Editing a minibinder against a Porphyromonas single-stranded DNA-binding protein

The surface we are looking at has two parts. One is a beta strand with a short helix nearby, and the other is a long, mostly looped stretch toward the C-terminus, rich in serine, proline and hydrophobic residues. Both belong to a single-stranded DNA-binding protein from an unclassified Porphyromonas, and a helical minibinder of 73 residues covers them. All the structures and binding effects here are computed, and would need confirming by experiment.

Here is the target: MSQHSSINHVYLVGLVEEEPEVRYFGYDALEVRLRLMTIEHLPKPDGSTRELKLWHQLSARGGVAKSIECEVHSGAMLEVFGSLRYYRDTDRHGVSRNITEIEVNRIHILHKASRGNTSPSSEMPAPLDELDWSSFAPSSDEDPMA

And here is the starting binder: DKLARDVRRKMYLWIQEQGPEVSERFYSTGAHKELYAYIKKMVAYYEARGASEEELIAALKEAFAPVLERLRQ

In silico complex, binder last:
């Protein structure tokens, strides 16, 4: 069988809705995770259209992760070249789930959102210990709000 | 932007060194997003006023200690 008998290639163009998540591994190694949203406009039998929004989970390592860390922010439009990856995961309730991710091999930034750079500010930030960190409540399906 | 990212890298690594449970909660609760937002505010104010990366990191470590205790729970 020739080397070209198998292809695992994903091509997406979409919107980065949330800031990419970065994890560091010592000196210069990092992993980036982000969600890319695509919108398709599909015809309905009555002649109108509907939107189909899909959220794709992306992961990156190496040089492409470094590029995403430096240049990709919420609101960016990306062209993504990647490969499908499948994992099985079991949650804390014993439920097994199949997870699909796209390992990013290359990106192009089609549109940057607002710059992530900050201008100098004359306003002193509140002390960190005065911030309301209560938003760090554990994520839970057992929300006590009732 | 580069100073904020360099500070983020060092702060995240320091927090991850506190242990796997702290590290997991740091990311799963969204504390990492709030910390980076705060780091950007710190850089916006203090960089022009002569604060070094090391001074910012030292101040952030001291200020983040109560949050670390929450993450250990």
């Amino acid at each position: 069988m020739s080397q070209h008998s198998s292809i695992n290639h994903v091509y997406l163009v979409g919107l980065v809705e949330e800031e990419p998540e970065v994890r560091y591994f010592g000196y210069d190694a990092l992993e980036v995770r982000l969600r890319l949203m695509t919108i398709e406009h599909l015809p309905k039998p009555d002649g109108s259209t509907r939107e189909l929004k899909l959220w794709h989970q992306l992961s990156a390592r190496g040089g492409v992760a470094k590029s995403i860390e430096c240049e990709v922010h919420s609101g960016a439009m990306l062209e993504v070249f990647g490969s499908l990856r499948y994992y099985r995961d079991t949650d804390r309730h014993g439920v097994s789930r199949n997870i699909t991710e796209i390992e990013v091999n290359r990106i192009h930034i089609l549109h940057k959102a607002s710059r992530g750079n900050t201008s100098p500010s004359s306003e002193m930030p509140a002390p960190l210990d005065e911030l309301d960190w209560s938003s760090f409540a554990p994520s839970s399906d057992e929300d006590p709000m009732a | 932007d580069k100073l904020a990212r360099d500070v983020r890298r060092k702060m995240y690594l320091w927090i991850q060194e506190q242990g796997p449970e702290v590290s997991e909660r740091f990311y799963s609760t969204g504390a990492h997003k709030e910390l980076y937002a705060y780091i950007k505010k710190m850089v916006a104010y203090y960089e022009a006023r002569g604060a070094s990366e090391e001074e910012l990191i030292a101040a952030l470590k001291e200020a983040f200690a109560p949050v670390l205790e929450r993450l250990r729970q």

The binder's first two helices face the strand region, while its third and fourth meet the C-terminal stretch. Each variant is made from the best binder so far, which we call the working design.

1. We begin with Arg8Tyr/Tyr27Gln/Tyr45Val. Binder Arg8, in helix 1, touches target Val22, hydrogen-bonds to Tyr24 and forms a salt bridge with Glu69. The binder's Tyr27 rests against target Arg23, and its Tyr45 lies along target Ser122 to Pro125. The edits weaken predicted binding. Tyr8 and Gln27 both make hydrogen bonds, but the Glu69 bridge is gone and Val45 reaches only Met124 and Pro125. Either loss could contribute.

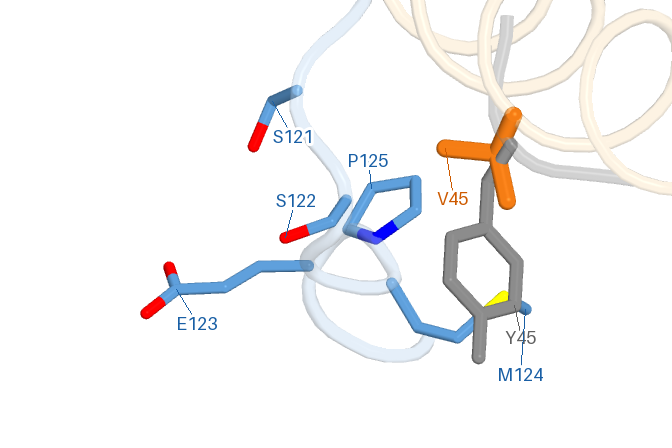
Tyr45Val, with the old side chain in gray, the new one in orange and target Ser121 to Pro125 in blue. Dashes in these pictures mark polar contacts in a single prediction; some don't hold up in repeat predictions, and the text doesn't count them.

2. Arg8His/Ala48Arg/Arg49Lys changes the same arginine and two loop residues: Ala48, which touches target Pro120, and Arg49, which hydrogen-bonds to the backbone of target Ser121. The result is a large predicted loss of affinity. The binder cannot be placed reliably, so we have no new contacts to read and cannot divide the blame.

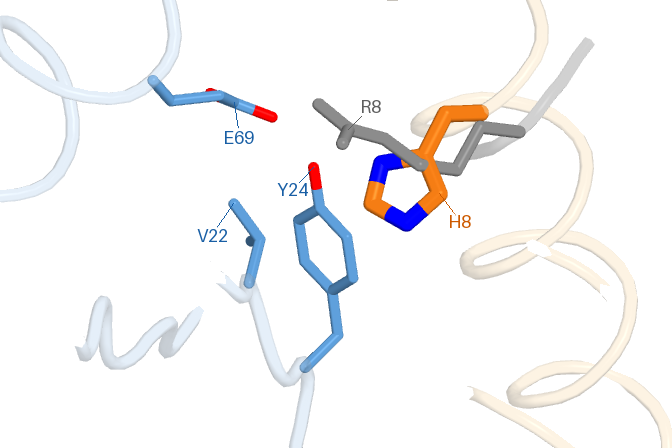
Arg8His, shown with target Val22, Tyr24 and Glu69.

3. Arg8Ser changes only the arginine that meets target Val22, Tyr24 and Glu69. This variant is expected to show weaker binding than the working design. Serine makes no lasting contact, although binder Arg5 gains a salt bridge to target Glu19. With the edit isolated, we can infer that arginine's reach, and perhaps its charge, is useful here.

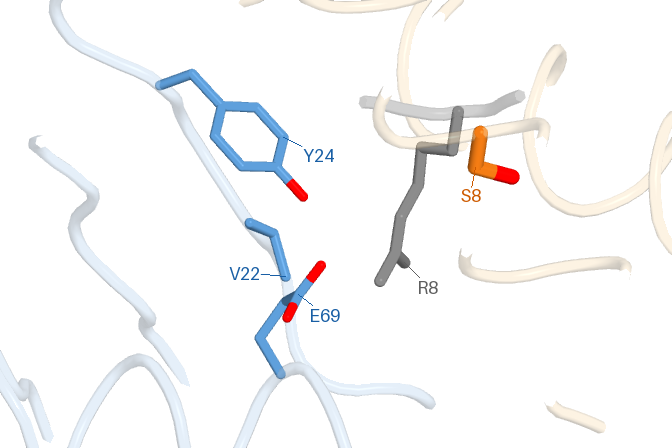
Arg8Ser, shown with target Val22, Tyr24 and Glu69.

4. His32Gln replaces a helix 3 histidine that only grazes target Glu21. Modelled in complex with the target, the variant is seemingly a stronger binder, and it becomes the working design. Gln32 hydrogen-bonds to the backbone of target Val22. A flexible amide suits an exposed strand backbone, which may explain the gain.

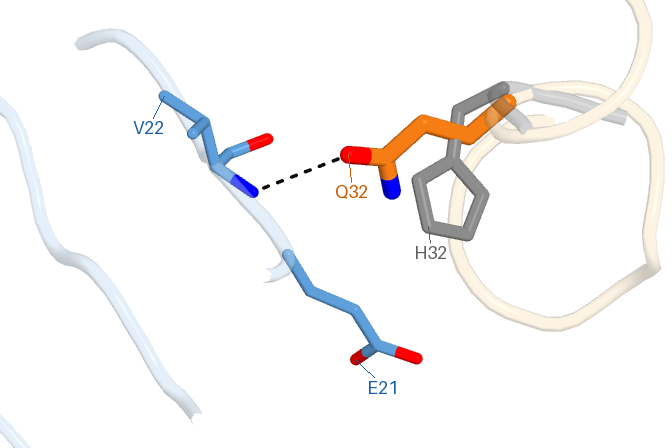
His32Gln beside target Glu21 and Val22.

5. Asp1Gly removes the binder's first side chain, which now forms a salt bridge with target Arg115. Once it is introduced, the binder is predicted to be neither tighter nor weaker, and we keep Asp1. Glycine holds no steady contact. A charge pair at a mobile chain end is probably worth little.

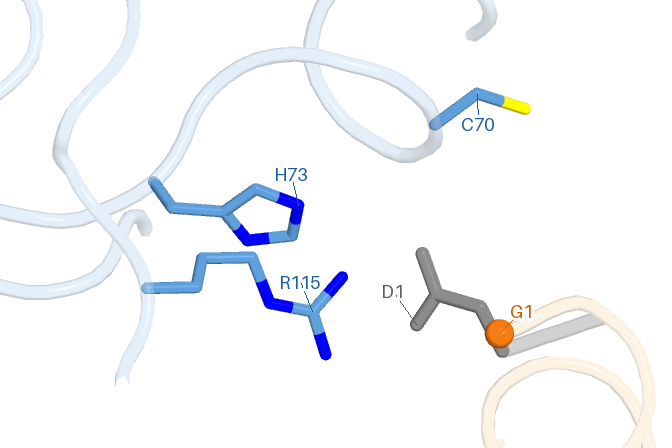
Asp1Gly, shown with target Cys70, His73 and Arg115.

6. In Arg8Asn/Tyr12Trp/Gly30Trp, binder Arg8 and Tyr12 both start against target Tyr24, while Gly30 sits in a loop with no regular partner. The edits greatly weaken predicted binding, and no dependable complex emerges. Losing Arg8 plausibly contributes, and the bulky tryptophans may crowd the interface or strain the loop.

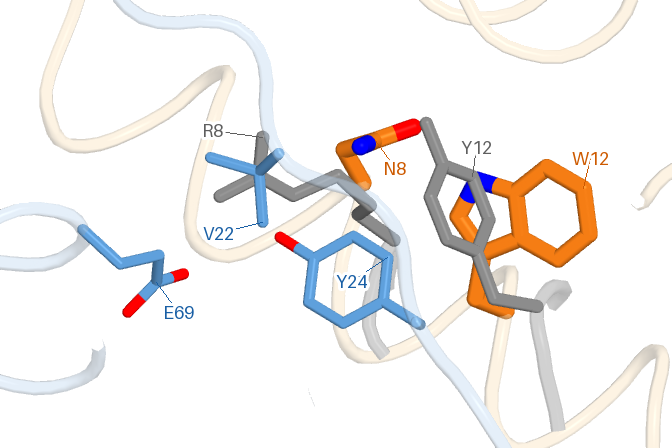
Arg8Asn/Tyr12Trp, shown with target Val22, Tyr24 and Glu69.

7. Arg70Ala shortens a helix 4 residue that merely brushes target Pro138. The prediction is parity in affinity, so the working design stands. Alanine brushes the same proline, suggesting that the long, charged side chain adds little here.

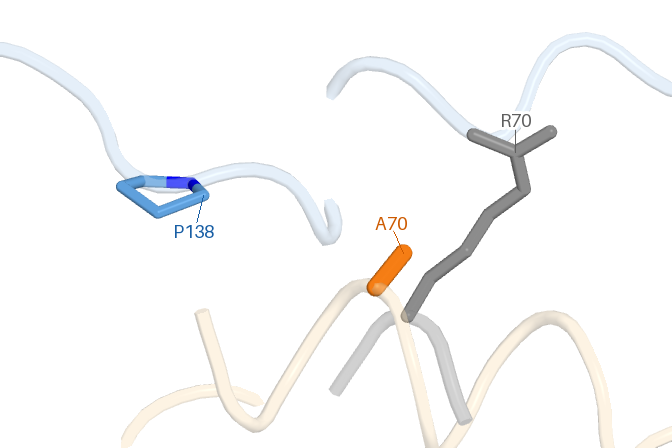
Arg70Ala near target Pro138.

8. Tyr12Arg/Gly30Trp/Tyr45Pro changes the ring against target Tyr24, the unengaged loop glycine and the ring along target Ser122 to Pro125. We expect this variant to show far weaker binding than the working design. Its position on the target is uncertain. Proline may disrupt helix 3, but this variant also shares Gly30Trp and the loss of Tyr12 with variant 6, so there are several suspects.

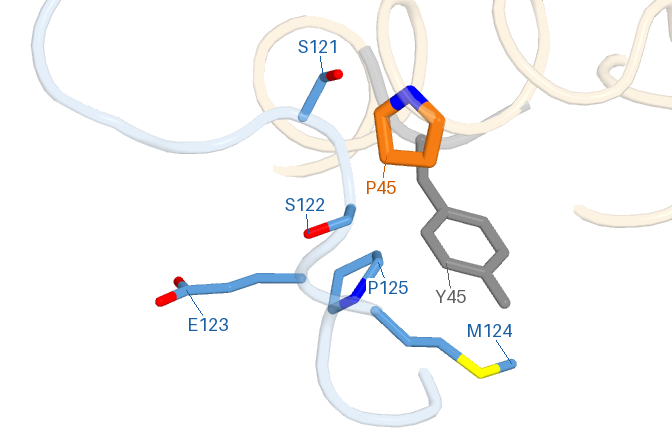
Tyr45Pro, with the variant laid onto the earlier design's pose beside target Ser121 to Pro125.

9. Thr29Phe enlarges a helix 2 residue that touches target Phe136. In the modelled complex it appears to be a stronger binder, and we carry it forward. Phe29 spreads across target Phe136, Ala137 and Pro138. That broader nonpolar contact seems to outweigh the loss of a salt bridge between binder Lys33 and target Glu21.

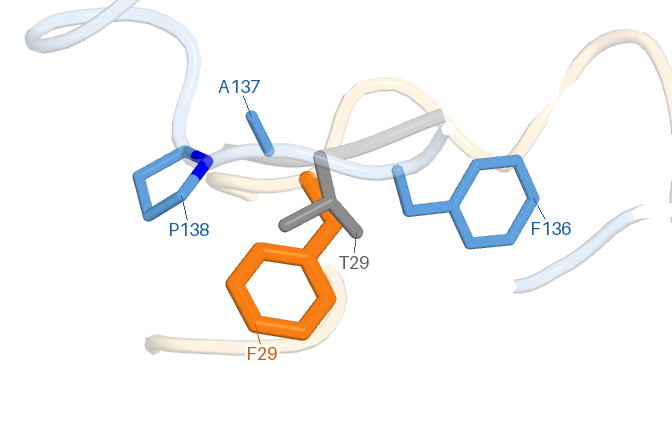
Thr29Phe beside target Phe136, Ala137 and Pro138.

10. Next comes Asp1Gly/Gln16Tyr/Gln32His. Asp1 currently hydrogen-bonds to target His73, Gln16 in helix 1 skims target Tyr24, and Gln32 meets target Glu21 and the Val22 backbone. With these edits in place, computed binding is neither tighter nor weaker, and none is kept. Tyr16 covers target Phe25, Gly26 and Tyr27, His32 hydrogen-bonds to Glu21, and Gly1 lets go. Binder Arg5 gains polar contacts while Arg8 loses its hydrogen bond and salt bridge, so gains and losses may cancel.

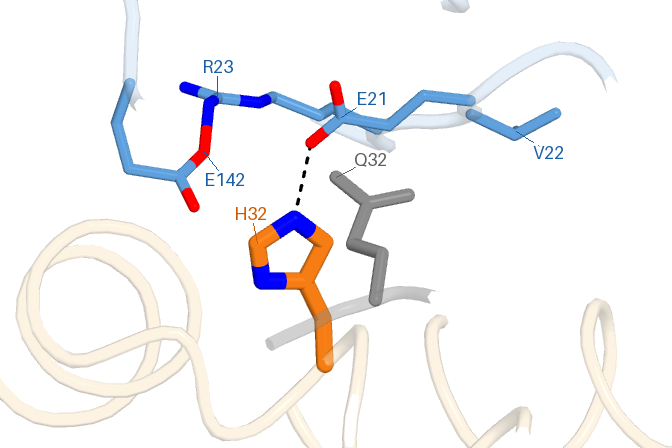
Gln32His, shown with target Glu21, Val22, Arg23 and Glu142.

11. Arg9Gly removes a helix 1 side chain lying against target Tyr24 and Tyr27. This single edit sharply weakens predicted binding, leaving no trustworthy bound arrangement. Glycine offers the two rings no side chain and also tends to destabilize helices, so both contact and fold may suffer.

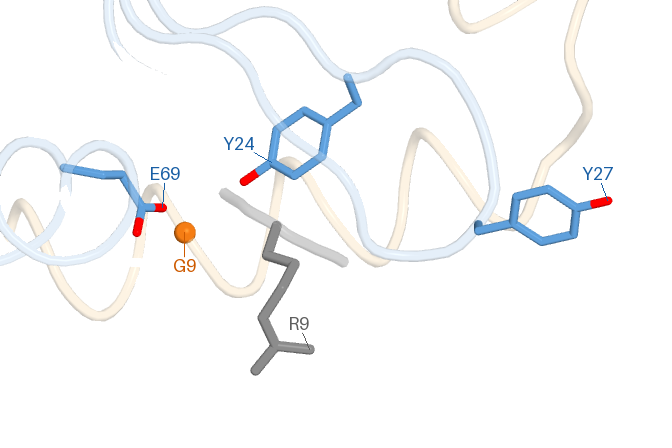
Arg9Gly, shown with target Tyr24, Tyr27 and Glu69.

12. Gln16Tyr/Ser23Asn/Gln32His revisits the glutamines near target Tyr24 and Val22, and adds binder Ser23, a helix 2 residue with no stable contact. The variant gives a predicted gain in affinity and becomes the working design. The binder shifts, Tyr16 and His32 make the contacts we saw in variant 10, and Asn23 hydrogen-bonds to the backbone of target Tyr24. Binder Arg5 again engages target Glu19 and the Glu69 and Val72 backbones. The comparison points to Asn23, whose amide reaches farther than serine's hydroxyl, although the two variants also differ at position 1.

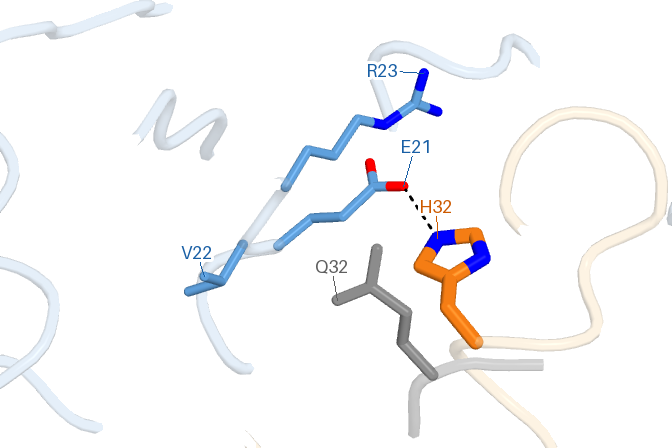
Gln32His beside target Glu21, Val22 and Arg23.

13. Phe29Val/Tyr36Arg/Tyr38Thr replaces three aromatic residues. Phe29 touches target Phe136 and, in helix 3, Tyr36 touches target Glu19, while Tyr38 sits against target Leu128 and Leu131 and hydrogen-bonds to the Ala126 backbone. This variant is expected to bind far more weakly than the working design. The binder moves, Val29 disengages, Thr38 keeps only glancing contacts, and Arg36 bonds to the backbone of target Pro20. Smaller side chains probably leave the hydrophobic stretch poorly covered, though binder Arg5 also loses its recently gained bonds.

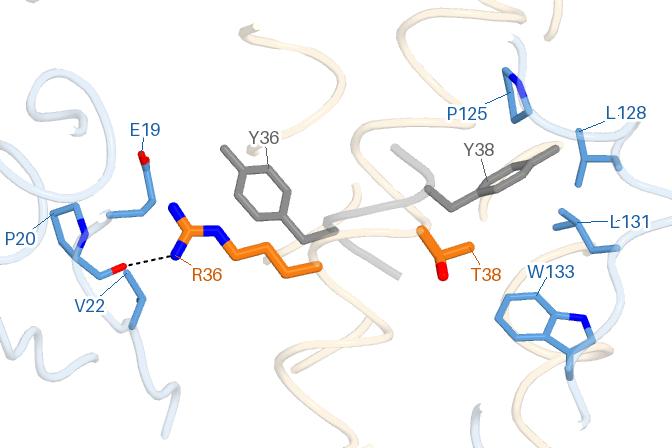
Tyr36Arg/Tyr38Thr, shown with target Glu19, Pro20, Val22, Pro125, Leu128, Leu131 and Trp133.

14. In Leu13Ile/Glu17Ile/Ala31Met, Leu13 starts against target Tyr24 and Tyr27, Glu17 touches and hydrogen-bonds to that same Tyr27, and Ala31 meets target Phe136. Modelled with the target, the variant is seemingly a weaker binder. Ile13 keeps both partners and Met31 adds target Trp133, but Ile17 hardly reaches its tyrosine. The lost hydrogen bond may matter, as may putting two beta-branched residues into helix 1.

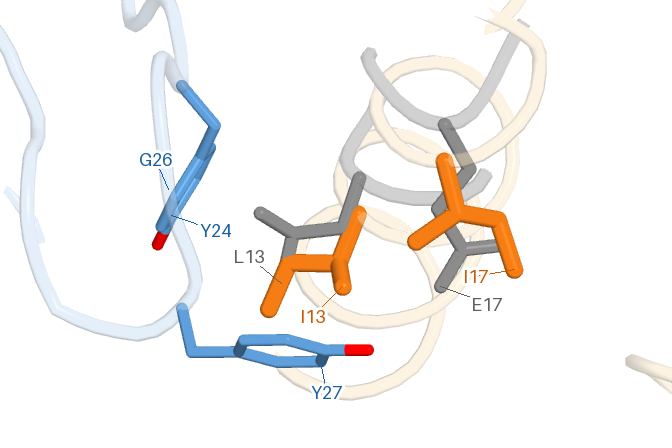
Leu13Ile/Glu17Ile beside target Tyr24, Gly26 and Tyr27.

15. Lys2Arg/Glu17Phe/Val67Thr alters a lysine with no steady partner, the glutamate bonded to target Tyr27, and a helix 4 valine against target Trp133 and Phe136. Once these edits are introduced, the binder is predicted to become weaker. It shifts, with Arg2 still free, Phe17 touching the tyrosine without a hydrogen bond, and Thr67 only skirting the hydrophobic patch. Losing the Glu17 bond is again a candidate, as is placing a hydroxyl among nonpolar groups.

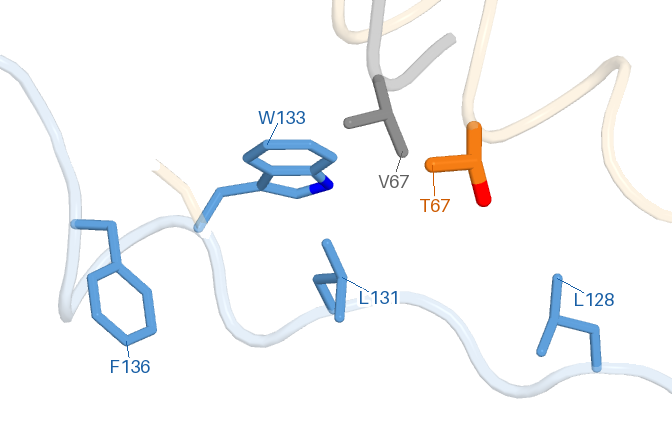
Val67Thr, shown with target Leu128, Leu131, Trp133 and Phe136.

16. Ala44Lys changes a helix 3 residue whose backbone hydrogen-bonds to that of target Ser121. The edit has essentially no effect on predicted binding and is not kept. Lys44 makes only slight contact with target Asn117 and Ser121. The backbone bond looks dispensable, which fits its disappearance in variant 4.

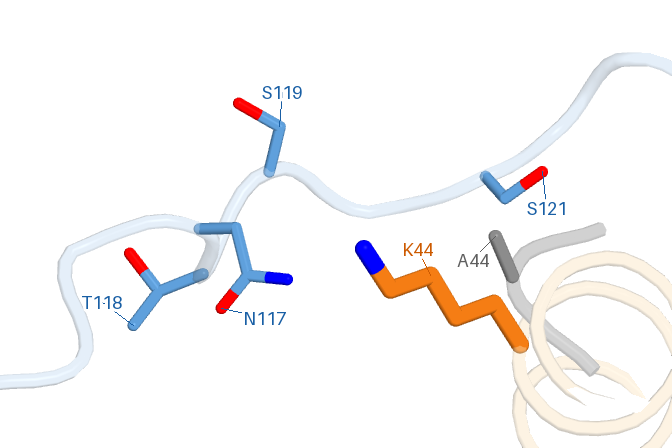
Ala44Lys near target Asn117, Thr118, Ser119 and Ser121.

17. Phe64Leu replaces a helix 4 ring resting on target Trp133. Predicted affinity comes out about level, and Phe64 stays. Leucine touches both Trp133 and Leu128 of the target, so hydrophobic bulk seems sufficient here, with or without a ring.

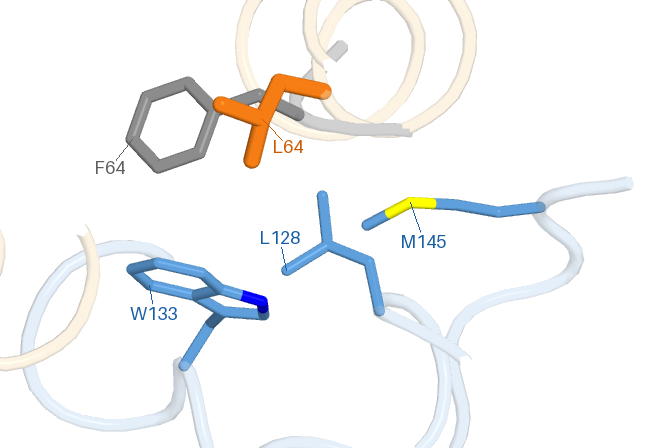
Phe64Leu, shown with target Leu128, Trp133 and Met145.

18. Tyr16Gln/Phe29Thr/Glu34Pro changes the tyrosine over target Phe25 to Tyr27, the phenylalanine on target Phe136, and a helix 3 glutamate against target Trp133. The variant is expected to show much weaker binding than the working design. The binder shifts, and Gln16 and Thr29 scarcely reach the target, though Pro34 contacts Trp133 and Phe136. Losing both rings is a plausible cause, and proline may also distort the helix.

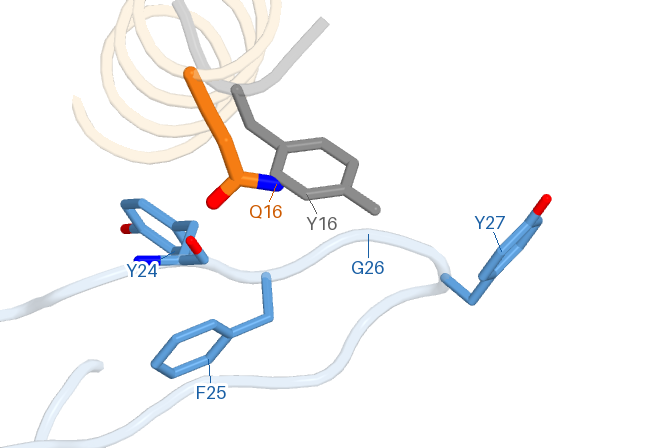
Tyr16Gln beside target Tyr24, Phe25, Gly26 and Tyr27.

The best design overall is therefore variant 12, which carries Gln16Tyr/Ser23Asn/Thr29Phe relative to the start, with position 32 back at histidine. It is predicted to bind far better than the starting binder, and its interface is modelled with confidence.

Here is its sequence: DKLARDVRRKMYLWIYEQGPEVNERFYSFGAHKELYAYIKKMVAYYEARGASEEELIAALKEAFAPVLERLRQ

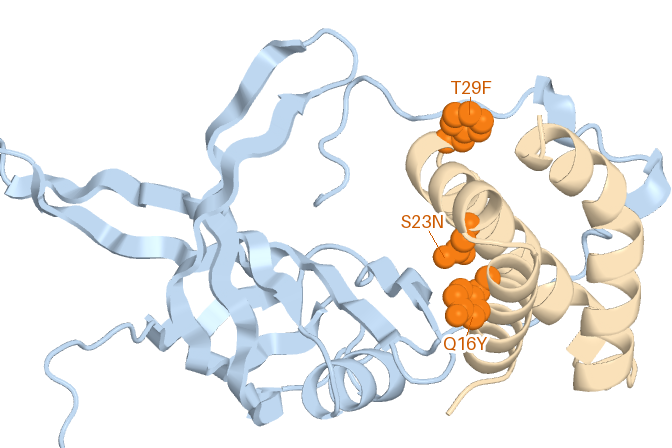
The whole final complex, with the target in pale blue, the binder in pale orange and the side chains that differ from the start as orange spheres.

So what does this target want? Around target Tyr24 to Tyr27, the predictions favor broad side-chain cover from binder Arg9, Tyr12, Leu13 and Tyr16, with Glu17 as a hydrogen-bond partner. Along the strand they favor polar groups that can reach the backbone or acidic side chains, such as binder Asn23, Arg5, and histidine or glutamine at 32. Single edits support long arginines at binder positions 8 and 9, although Arg8 ends up resting on target Val22 without its original salt bridge.

Along the target's C-terminal stretch, the predictions favor nonpolar cover: an aromatic ring at binder position 29, probably tyrosines at 38 and 45 and valine at 67, and either phenylalanine or leucine at 64. Binder positions 1, 44 and 70 tolerate the edits tried. The clearest thing to avoid is cutting back Arg8 or Arg9. With less certainty, because the edits come in groups, the predictions also argue against shrinking the rings at 16, 38 and 45, making position 17 hydrophobic, putting tryptophan in place of Gly30, and introducing proline into helix 3.